The target is a bacterial enamine/imine deaminase.

Target sequence: MEKVGAYSRAVVDGDWVFVSGCGGHDYVTGAISEDVAEQAAQAFRNIASALDKAGAELADVVRISLILSDAADYPKVAPVLRDNLDKVRPACTAWVAPLMDPRMKIEIEVTARHDRQASRS

Starting minibinder: GGQVTARPNPDGPPDSLIITESDGSEIVQRPNFEVPPDSKLEISPALAERLGELRAQREATTDPAEASEIRRRIRETLNAIVREIREQLARQ

This is the structural model for those sequences.
């Protein structure tokens, strides 16, 4: 998929990790749920996997972008956002647009900054 | 062990390189130095092995504090790979 689209899943630049937008596809099976909340949950799993490979985690996320195909779906997604990011509180932008696959109802993009060495606890 | 390789990103910006992991996955690095498109880049076997070991440890770990520490070591190992590449290029 990355090779066809001429893009990378993640780019590391110093302390910064840029993760390509993730949909709700299960990359092992290719399946995608019809339920937008499940698509969001799977997108976060895909994002967490990409961050993990770069040595980062969801707690490192400082910015998130959400693209929804239908604004009415936002209330269904909000609990999933809370489950994944309630203690992180990243800068957030959400908007509505057609997505590249008509089965996609949400696409989530994050930017993370590596946790600097703890200076105190 | 797995095989971890590095190569220039010839279709990308001049300060871009690609690290390929043993499972074929790729991570683009944007270091603070130029990587000539015809460079032959090598990752020391010790660093490649360490990254593979950390990947395996991460998959086996469920404790959040341990996972966080392993991720930190993964980041440090990736950074060490990038530094080694810089040193290789500086000697040319």
């Amino acid at each position: 998929m990355e090779k066809v689209g001429a893009y990378s899943r993640a780019v590391v630049d110093g302390d910064w990790v840029f993760v390509s937008g993730c949909g709700g596809h299960d990359y092992v099976t290719g399946a995608i749920s019809e339920d937008v909340a499940e698509q969001a949950a799977q997108a976060f799993r895909n994002i967490a996997s990409a961050l993990d490979k770069a040595g980062a985690e969801l707690a490192d996320v400082v910015r998130i972008s959400l693209i929804l195909s239908d604004a009415a779906d936002y209330p269904k997604v909000a609990p999933v956002l809370r489950d994944n990011l309630d203690k992180v509180r990243p800068a957030c932008t959400a908007w509505v647009a057609p997505l590249m696959d008509p089965r996609m109802k949400i696409e989530i993009e994050v930017t993370a900054r590596h946790d600097r060495q703890a200076s105190r606890s | 062990g797995g095989q971890v390789t590095a190569r220039p990103n010839p279709d990308g910006p001049p300060d871009s390189l690609i690290i390929t992991e043993s499972d074929g996955s790729e991570i683009v690095q944007r270091p603070n130095f130029e990587v000539p498109p015809d460079s032959k880049l090598e990752i020391s076997p010790a660093l490649a092995e360490r990254l593979g070991e950390l990947r395996a440890q991460r998959e086996a770990t469920t404790d959040p504090a341990e996972a966080s520490e392993i991720r930190r070591r993964i980041r440090e190992t990736l950074n060490a790979i990038v530094r080694e590449i810089r040193e290789q290029l500086a000697r040319q």

All structures and binding changes here are computed predictions, not laboratory measurements.

Binder Val28 touches target Ser8 and Val11, while Arg71 forms salt bridges with target Asp52 and Glu57. Is binding enhanced by the Val28→Ala, Arg71→Asn variant?

Prediction: No, diminished relative to the starting design, with no reliable placement on the target. Lost packing, lost charge or both may be responsible.

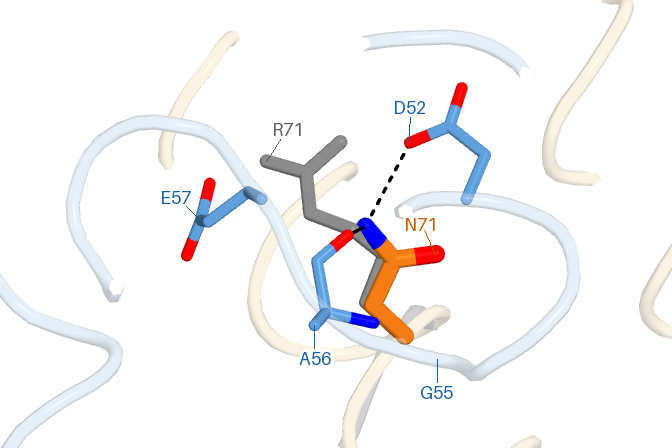
Arg71→Asn near target Asp52 and Glu57, with the old side chain gray, the new one orange and target residues blue. Dashes in these pictures mark polar contacts in a single prediction; the text counts only contacts that most of the models share.

On the binder's helices, Arg58 pairs with target Asp52 and Ile74 rests against target Gly55. How would binding shift with Arg58→Leu and Ile74→Leu?

Prediction: It would likely weaken greatly. No convincing complex emerges, and the effects of removing a salt bridge and reshaping a nonpolar contact cannot be separated.

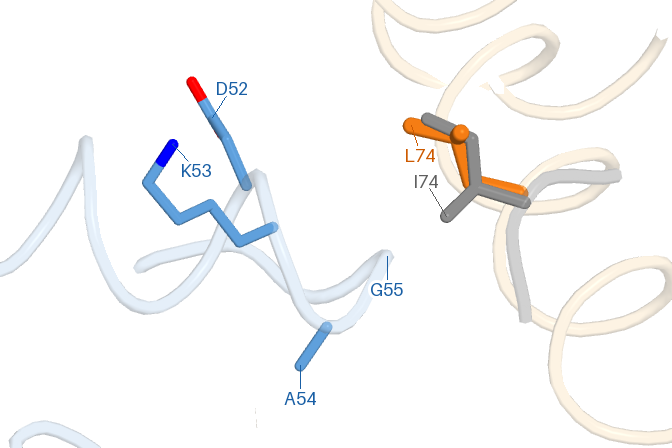
Ile74→Leu beside target Ala54 and Gly55.

Binder Val28 lies against target Ser8 and Val11, its backbone hydrogen-bonded to Ala10 and Val12; the binder's loop residue Pro31 makes no lasting contact. Do Val28→Ile and Pro31→Val reduce affinity?

Prediction: No, affinity seems to increase, and this becomes the running best. Ile28 keeps those contacts, Val31 stays unengaged, and binder Arg75 reaches target Gly55. Isoleucine may fill the site better while still suiting a strand, though either substitution could contribute.

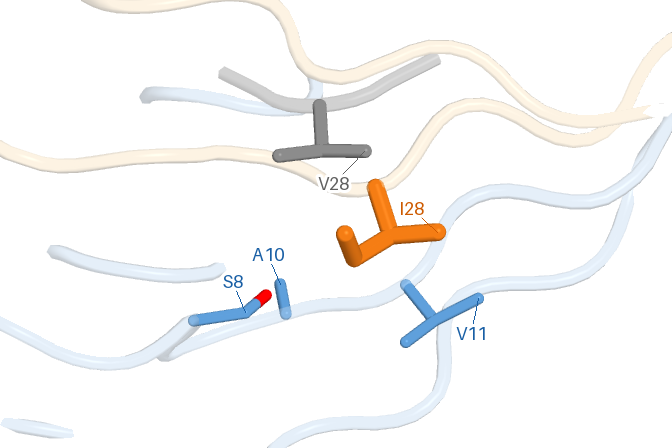
Val28→Ile beside target Ser8, Ala10 and Val11.

Binder Arg58, on the first helix, forms a salt bridge with target Asp52. What does Arg58→Gln do to complex formation?

Prediction: It leaves complex formation about the same and is not kept. Gln58 still touches Asp52 and hydrogen-bonds to its backbone, as binder Arg55 now does, perhaps offsetting the lost charge pair.

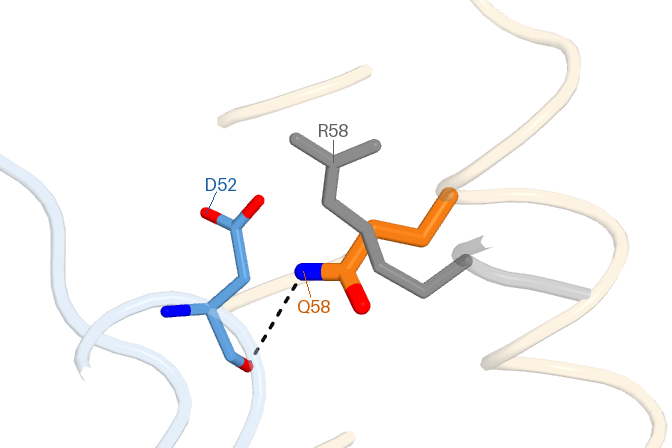
Arg58→Gln beside target Asp52.

Binder Arg58 and Arg71 both pair with target Asp52, and Arg71 also with target Glu57. Is Arg58→Tyr with Arg71→His favourable or unfavourable for binding?

Prediction: Unfavourable. Both new residues hydrogen-bond to Asp52, and binder Ser68 to Glu57, but these bonds probably cannot replace salt bridges at an acidic patch.

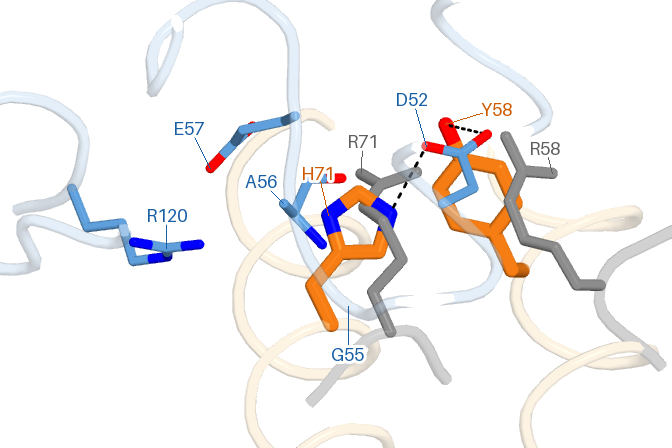
Arg58→Tyr and Arg71→His near target Asp52 and Glu57.

Binder Arg30 bonds to target Val12 through the backbone and touches Val11 and Asp13; binder Arg71 bridges target Asp52 and Glu57. How does the Arg30→Glu, Arg71→Lys variant bind compared with the running best?

Prediction: It binds far more weakly, and its position is uncertain. Glu30 may repel Asp13, and lysine, though positive, may not span both acids as arginine does.

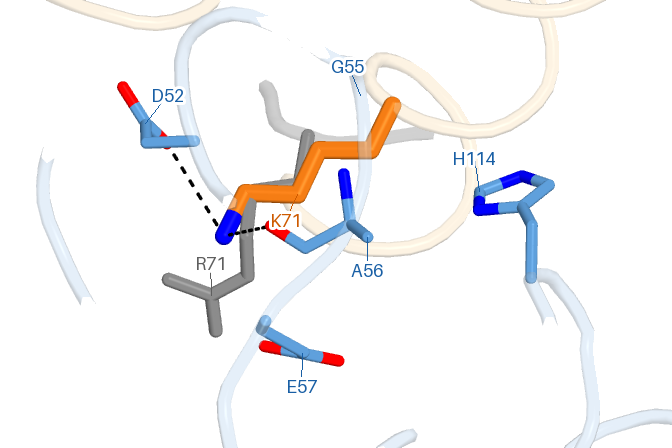
Arg71→Lys near target Asp52, Glu57 and His114.

Target Lys53 forms a salt bridge with binder Asp23 and a backbone hydrogen bond with binder Arg55. Is binding enhanced by the Asp23→Leu, Arg55→Lys variant?

Prediction: No, sharply diminished, leaving no dependable bound structure. Removing the loop's acid while keeping a positive charge nearby may make Lys53 harder to accommodate.

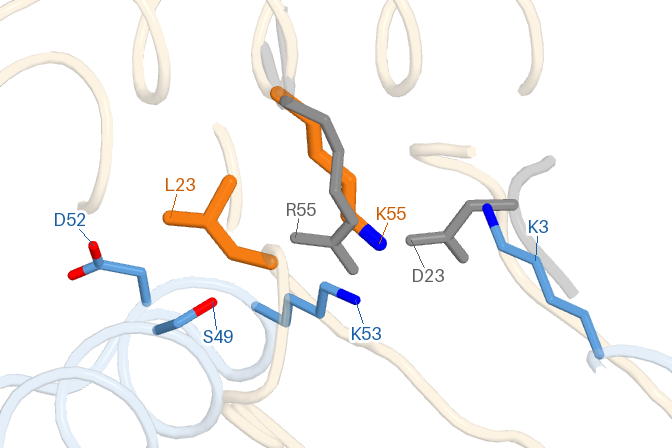
Asp23→Leu and Arg55→Lys, laid onto the earlier design's pose, near target Asp52 and Lys53.

On the binder's third strand, Glu26 only grazes target Ser8, Arg9 and Ala10, while Ile28 meets target Ser8 and Val11. How would binding shift with Glu26→Tyr and Ile28→Leu?

Prediction: It would likely weaken. Tyr26 reaches target Glu2 and Ser8 and bonds to the backbone of Tyr7, but binder Leu28 loses Ser8. Leucine, branching farther from the backbone, may suit this strand less well.

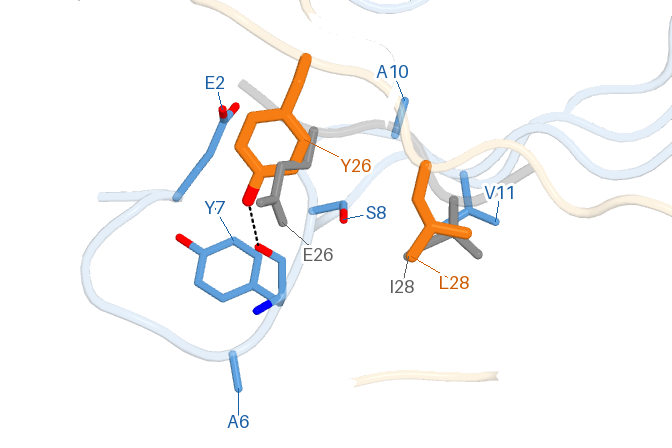
Glu26→Tyr and Ile28→Leu near target Glu2, Tyr7, Ser8 and Val11.

Binder Ile28 sits against target Ser8 and Val11, where the two proteins' strands pair. Does Ile28→His reduce affinity?

Prediction: Yes, affinity seems to decrease greatly, and the binder cannot be placed with confidence. A polar ring probably fits poorly where a branched, nonpolar side chain met Val11.

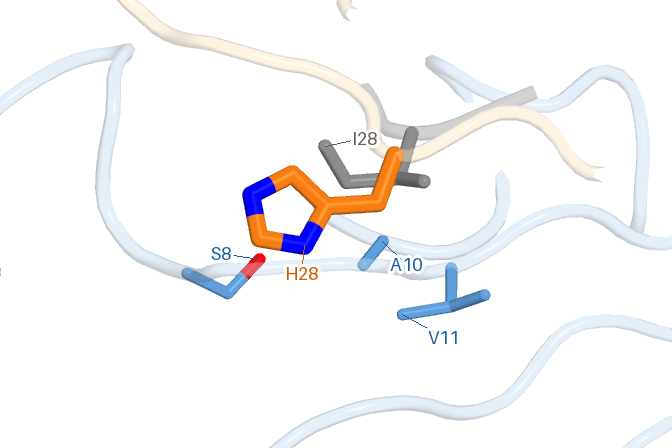
Ile28→His beside target Ser8, Ala10 and Val11.

Binder Ile27 contacts target Val12 and Lys53, and binder Ile28 contacts target Ser8 and Val11. What do Ile27→Glu and Ile28→Asn do to complex formation?

Prediction: It is strongly disfavoured, with no trustworthy arrangement found. The polar replacements plausibly strip away packing that supports the strand pairing.

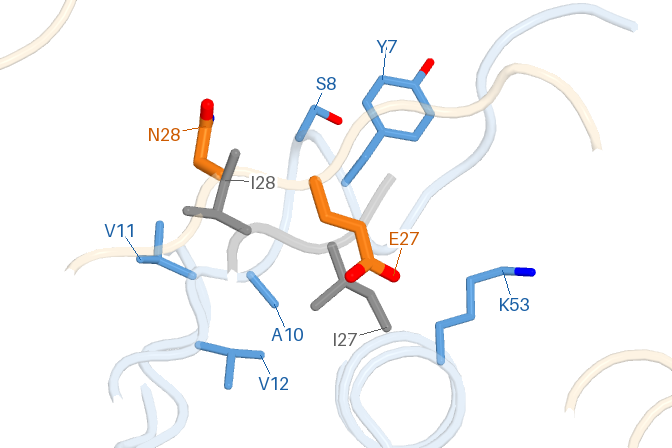
Ile27→Glu and Ile28→Asn near target Val11, Val12 and Lys53.

Binder Ile27 leans on target Val12 and Lys53, while Arg58 pairs with target Asp52. Is Ile27→Pro with Arg58→Ala favourable or unfavourable for binding?

Prediction: Very unfavourable, and the complex is poorly defined. Proline lacks an amide hydrogen and may distort the strand, although shortening Arg58 could also matter.

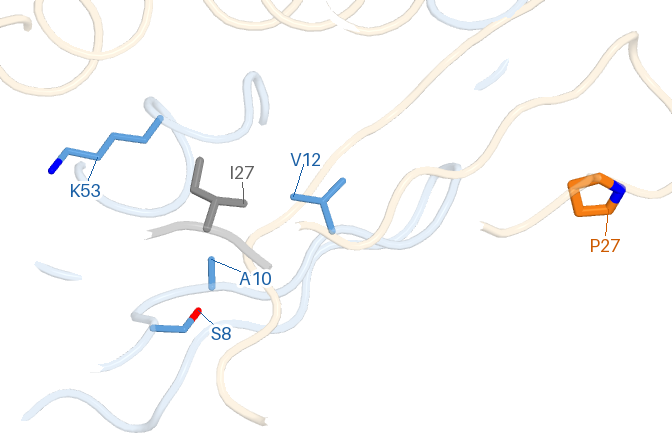
Ile27→Pro, laid onto the earlier design's pose, near target Ala10, Val12 and Lys53.

Binder Asp23 pairs with target Lys53, and Ser68, on the binder's second helix, brushes target Glu57. How does the Asp23→Leu, Ser68→Arg variant bind compared with the running best?

Prediction: It binds more weakly. Arg68 gains a salt bridge to Glu57, but Leu23 disengages, and binder Ile28 and Arg75 lose target Ser8 and Gly55 respectively. The new bridge apparently cannot repay those losses.

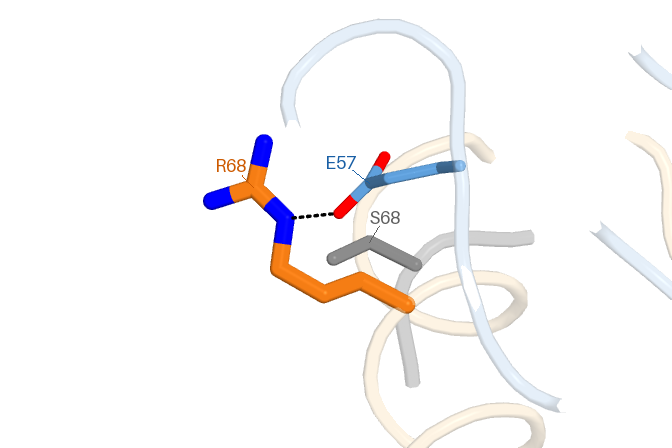
Ser68→Arg beside target Glu57.

Binder Ile43, in a loop, has no regular target partner; binder Arg55 touches target Lys53 and bonds to its backbone. Is binding enhanced by the Ile43→Phe, Arg55→His variant?

Prediction: Yes, enhanced, and both substitutions join the running best. His55 touches Lys53 without the hydrogen bond, and Phe43 remains unengaged, so the contacts do not explain the gain. Less positive charge beside Lys53 is one possibility.

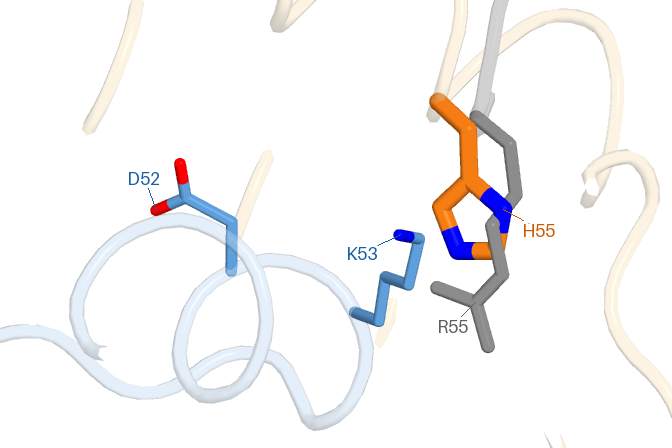
Arg55→His beside target Asp52 and Lys53.

Binder Ile19, on the second strand, makes no lasting target contact, while Gln29 rests on target Val12. How would binding shift with Ile19→Leu and Gln29→Ala?

Prediction: It would probably not shift, and neither is kept. Ala29 only skims Val12, suggesting that a long side chain is dispensable here. Binder Glu21 takes over from Asp23 in the salt bridge to target Lys53.

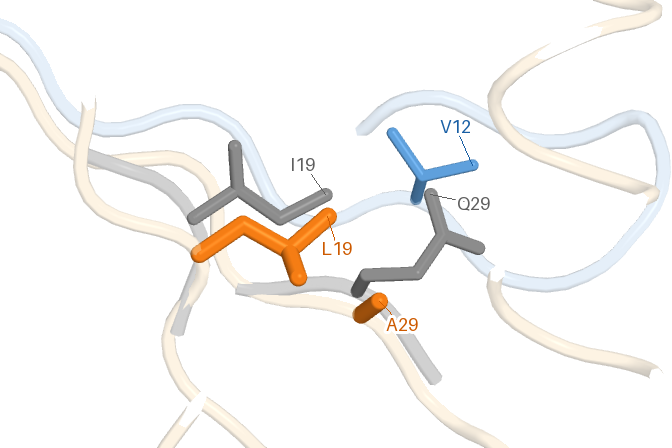
Ile19→Leu and Gln29→Ala with target Val12.

Binder Leu78, on the second helix, lies against target Ala54. Does Leu78→Arg reduce affinity?

Prediction: No, affinity seems to increase, making this the running best. Arg78 retains the Ala54 contact and hydrogen-bonds to the backbone of target Lys53. Its long stem probably preserves packing while its tip satisfies a carbonyl at the end of the target's helix.

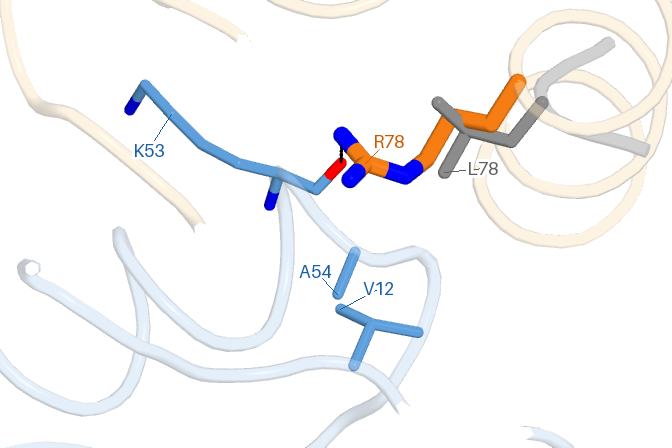
Leu78→Arg near target Val12, Lys53 and Ala54.

Binder Ile27 now rests on target Ala10. What does Ile27→Lys do to complex formation?

Prediction: It is disfavoured. Lys27 touches target Ala10 and Val12, but binder Glu21 and Asp23 lose their packing against target Lys53, and binder Ser25 leaves target Arg9. A positive charge may be unwelcome near these basic residues.

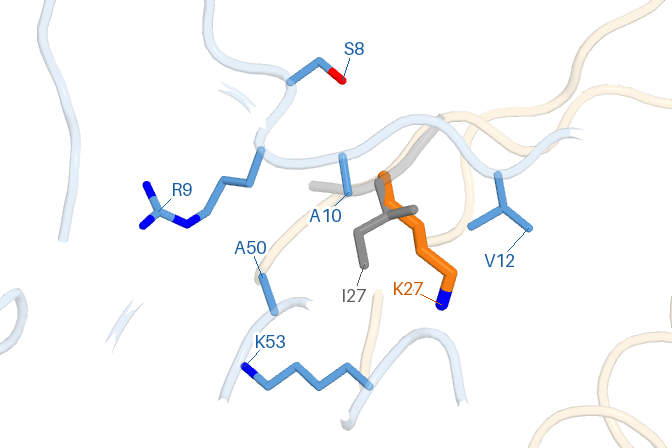
Ile27→Lys near target Arg9, Ala10, Val12 and Lys53.

Binder Arg71 lies along the target loop from Gly55 to Glu57, bridging Asp52 and Glu57. Is Arg71→Tyr favourable or unfavourable for binding?

Prediction: Very unfavourable. Tyr71 still covers the loop and hydrogen-bonds to Asp52, but the salt bridges vanish, as does binder Glu26's backbone bond to target Arg9. Packing without positive charge appears insufficient here.

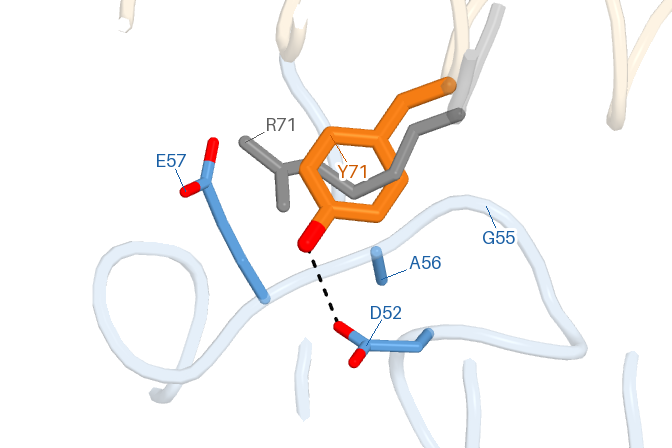
Arg71→Tyr beside target Asp52, Gly55, Ala56 and Glu57.

Binder Gln29 touches target Val12, and Arg58 pairs with target Asp52. How does the Gln29→His, Arg58→Glu variant bind compared with the running best?

Prediction: It binds far more weakly, with no clear docking position. Since neutral glutamine is tolerated at 58, repulsion between Glu58 and Asp52 is plausible, though His29 may contribute.

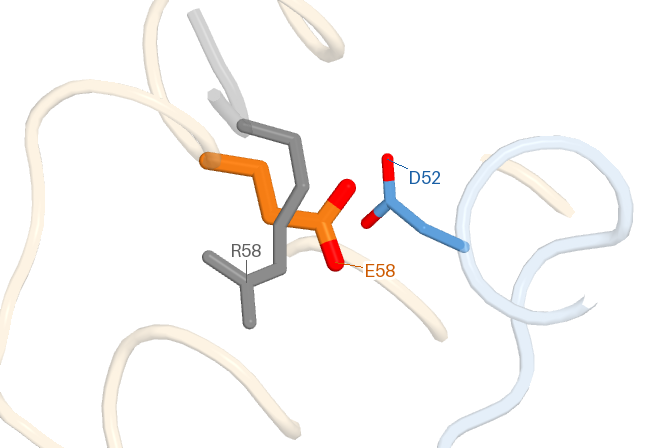
Arg58→Glu beside target Asp52.

The overall best design carries Val28→Ile, Pro31→Val, Ile43→Phe, Arg55→His and Leu78→Arg, and is predicted to bind far better than the start, through a confidently modelled interface.

Final sequence: GGQVTARPNPDGPPDSLIITESDGSEIIQRVNFEVPPDSKLEFSPALAERLGELHAQREATTDPAEASEIRRRIRETRNAIVREIREQLARQ

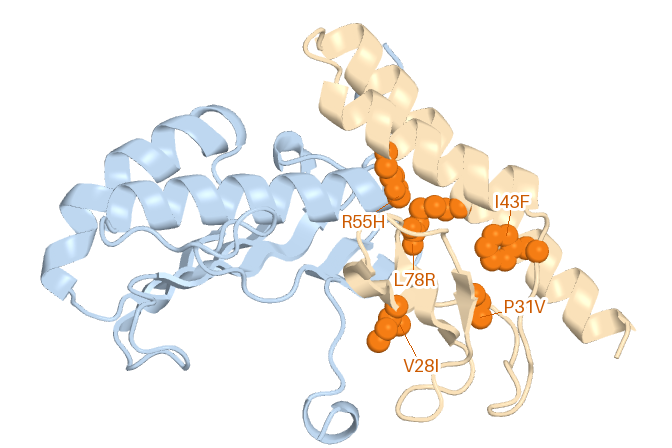
The final complex, with the target pale blue, the binder pale orange and side chains that differ from the start as orange spheres.

What does this target want from a binder? The predictions favour a strand, binder positions 26 to 30, whose backbone pairs with target Arg9, Ala10 and Val12. Nonpolar side chains branched near the backbone suit binder positions 27 and 28, with isoleucine at both in the best design.

Around the end of the target's helix, they favour binder Arg71 spanning target Asp52 and Glu57, Arg78 reaching the backbone of target Lys53, and arginine or glutamine at 58 facing target Asp52. An acidic partner for Lys53, such as binder Asp23, also looks useful. The binder's His55 helps only as tested alongside Phe43, and Ile28 alongside Val31, so their separate value is unknown.

The predictions argue against lysine at binder position 27, histidine at 28 and tyrosine at 71. Less certainly, because the evidence comes from paired substitutions, they discourage other replacements for Arg71, proline in the pairing strand, leucine at 23, and acids at 30 or 58, which face the target's own acids.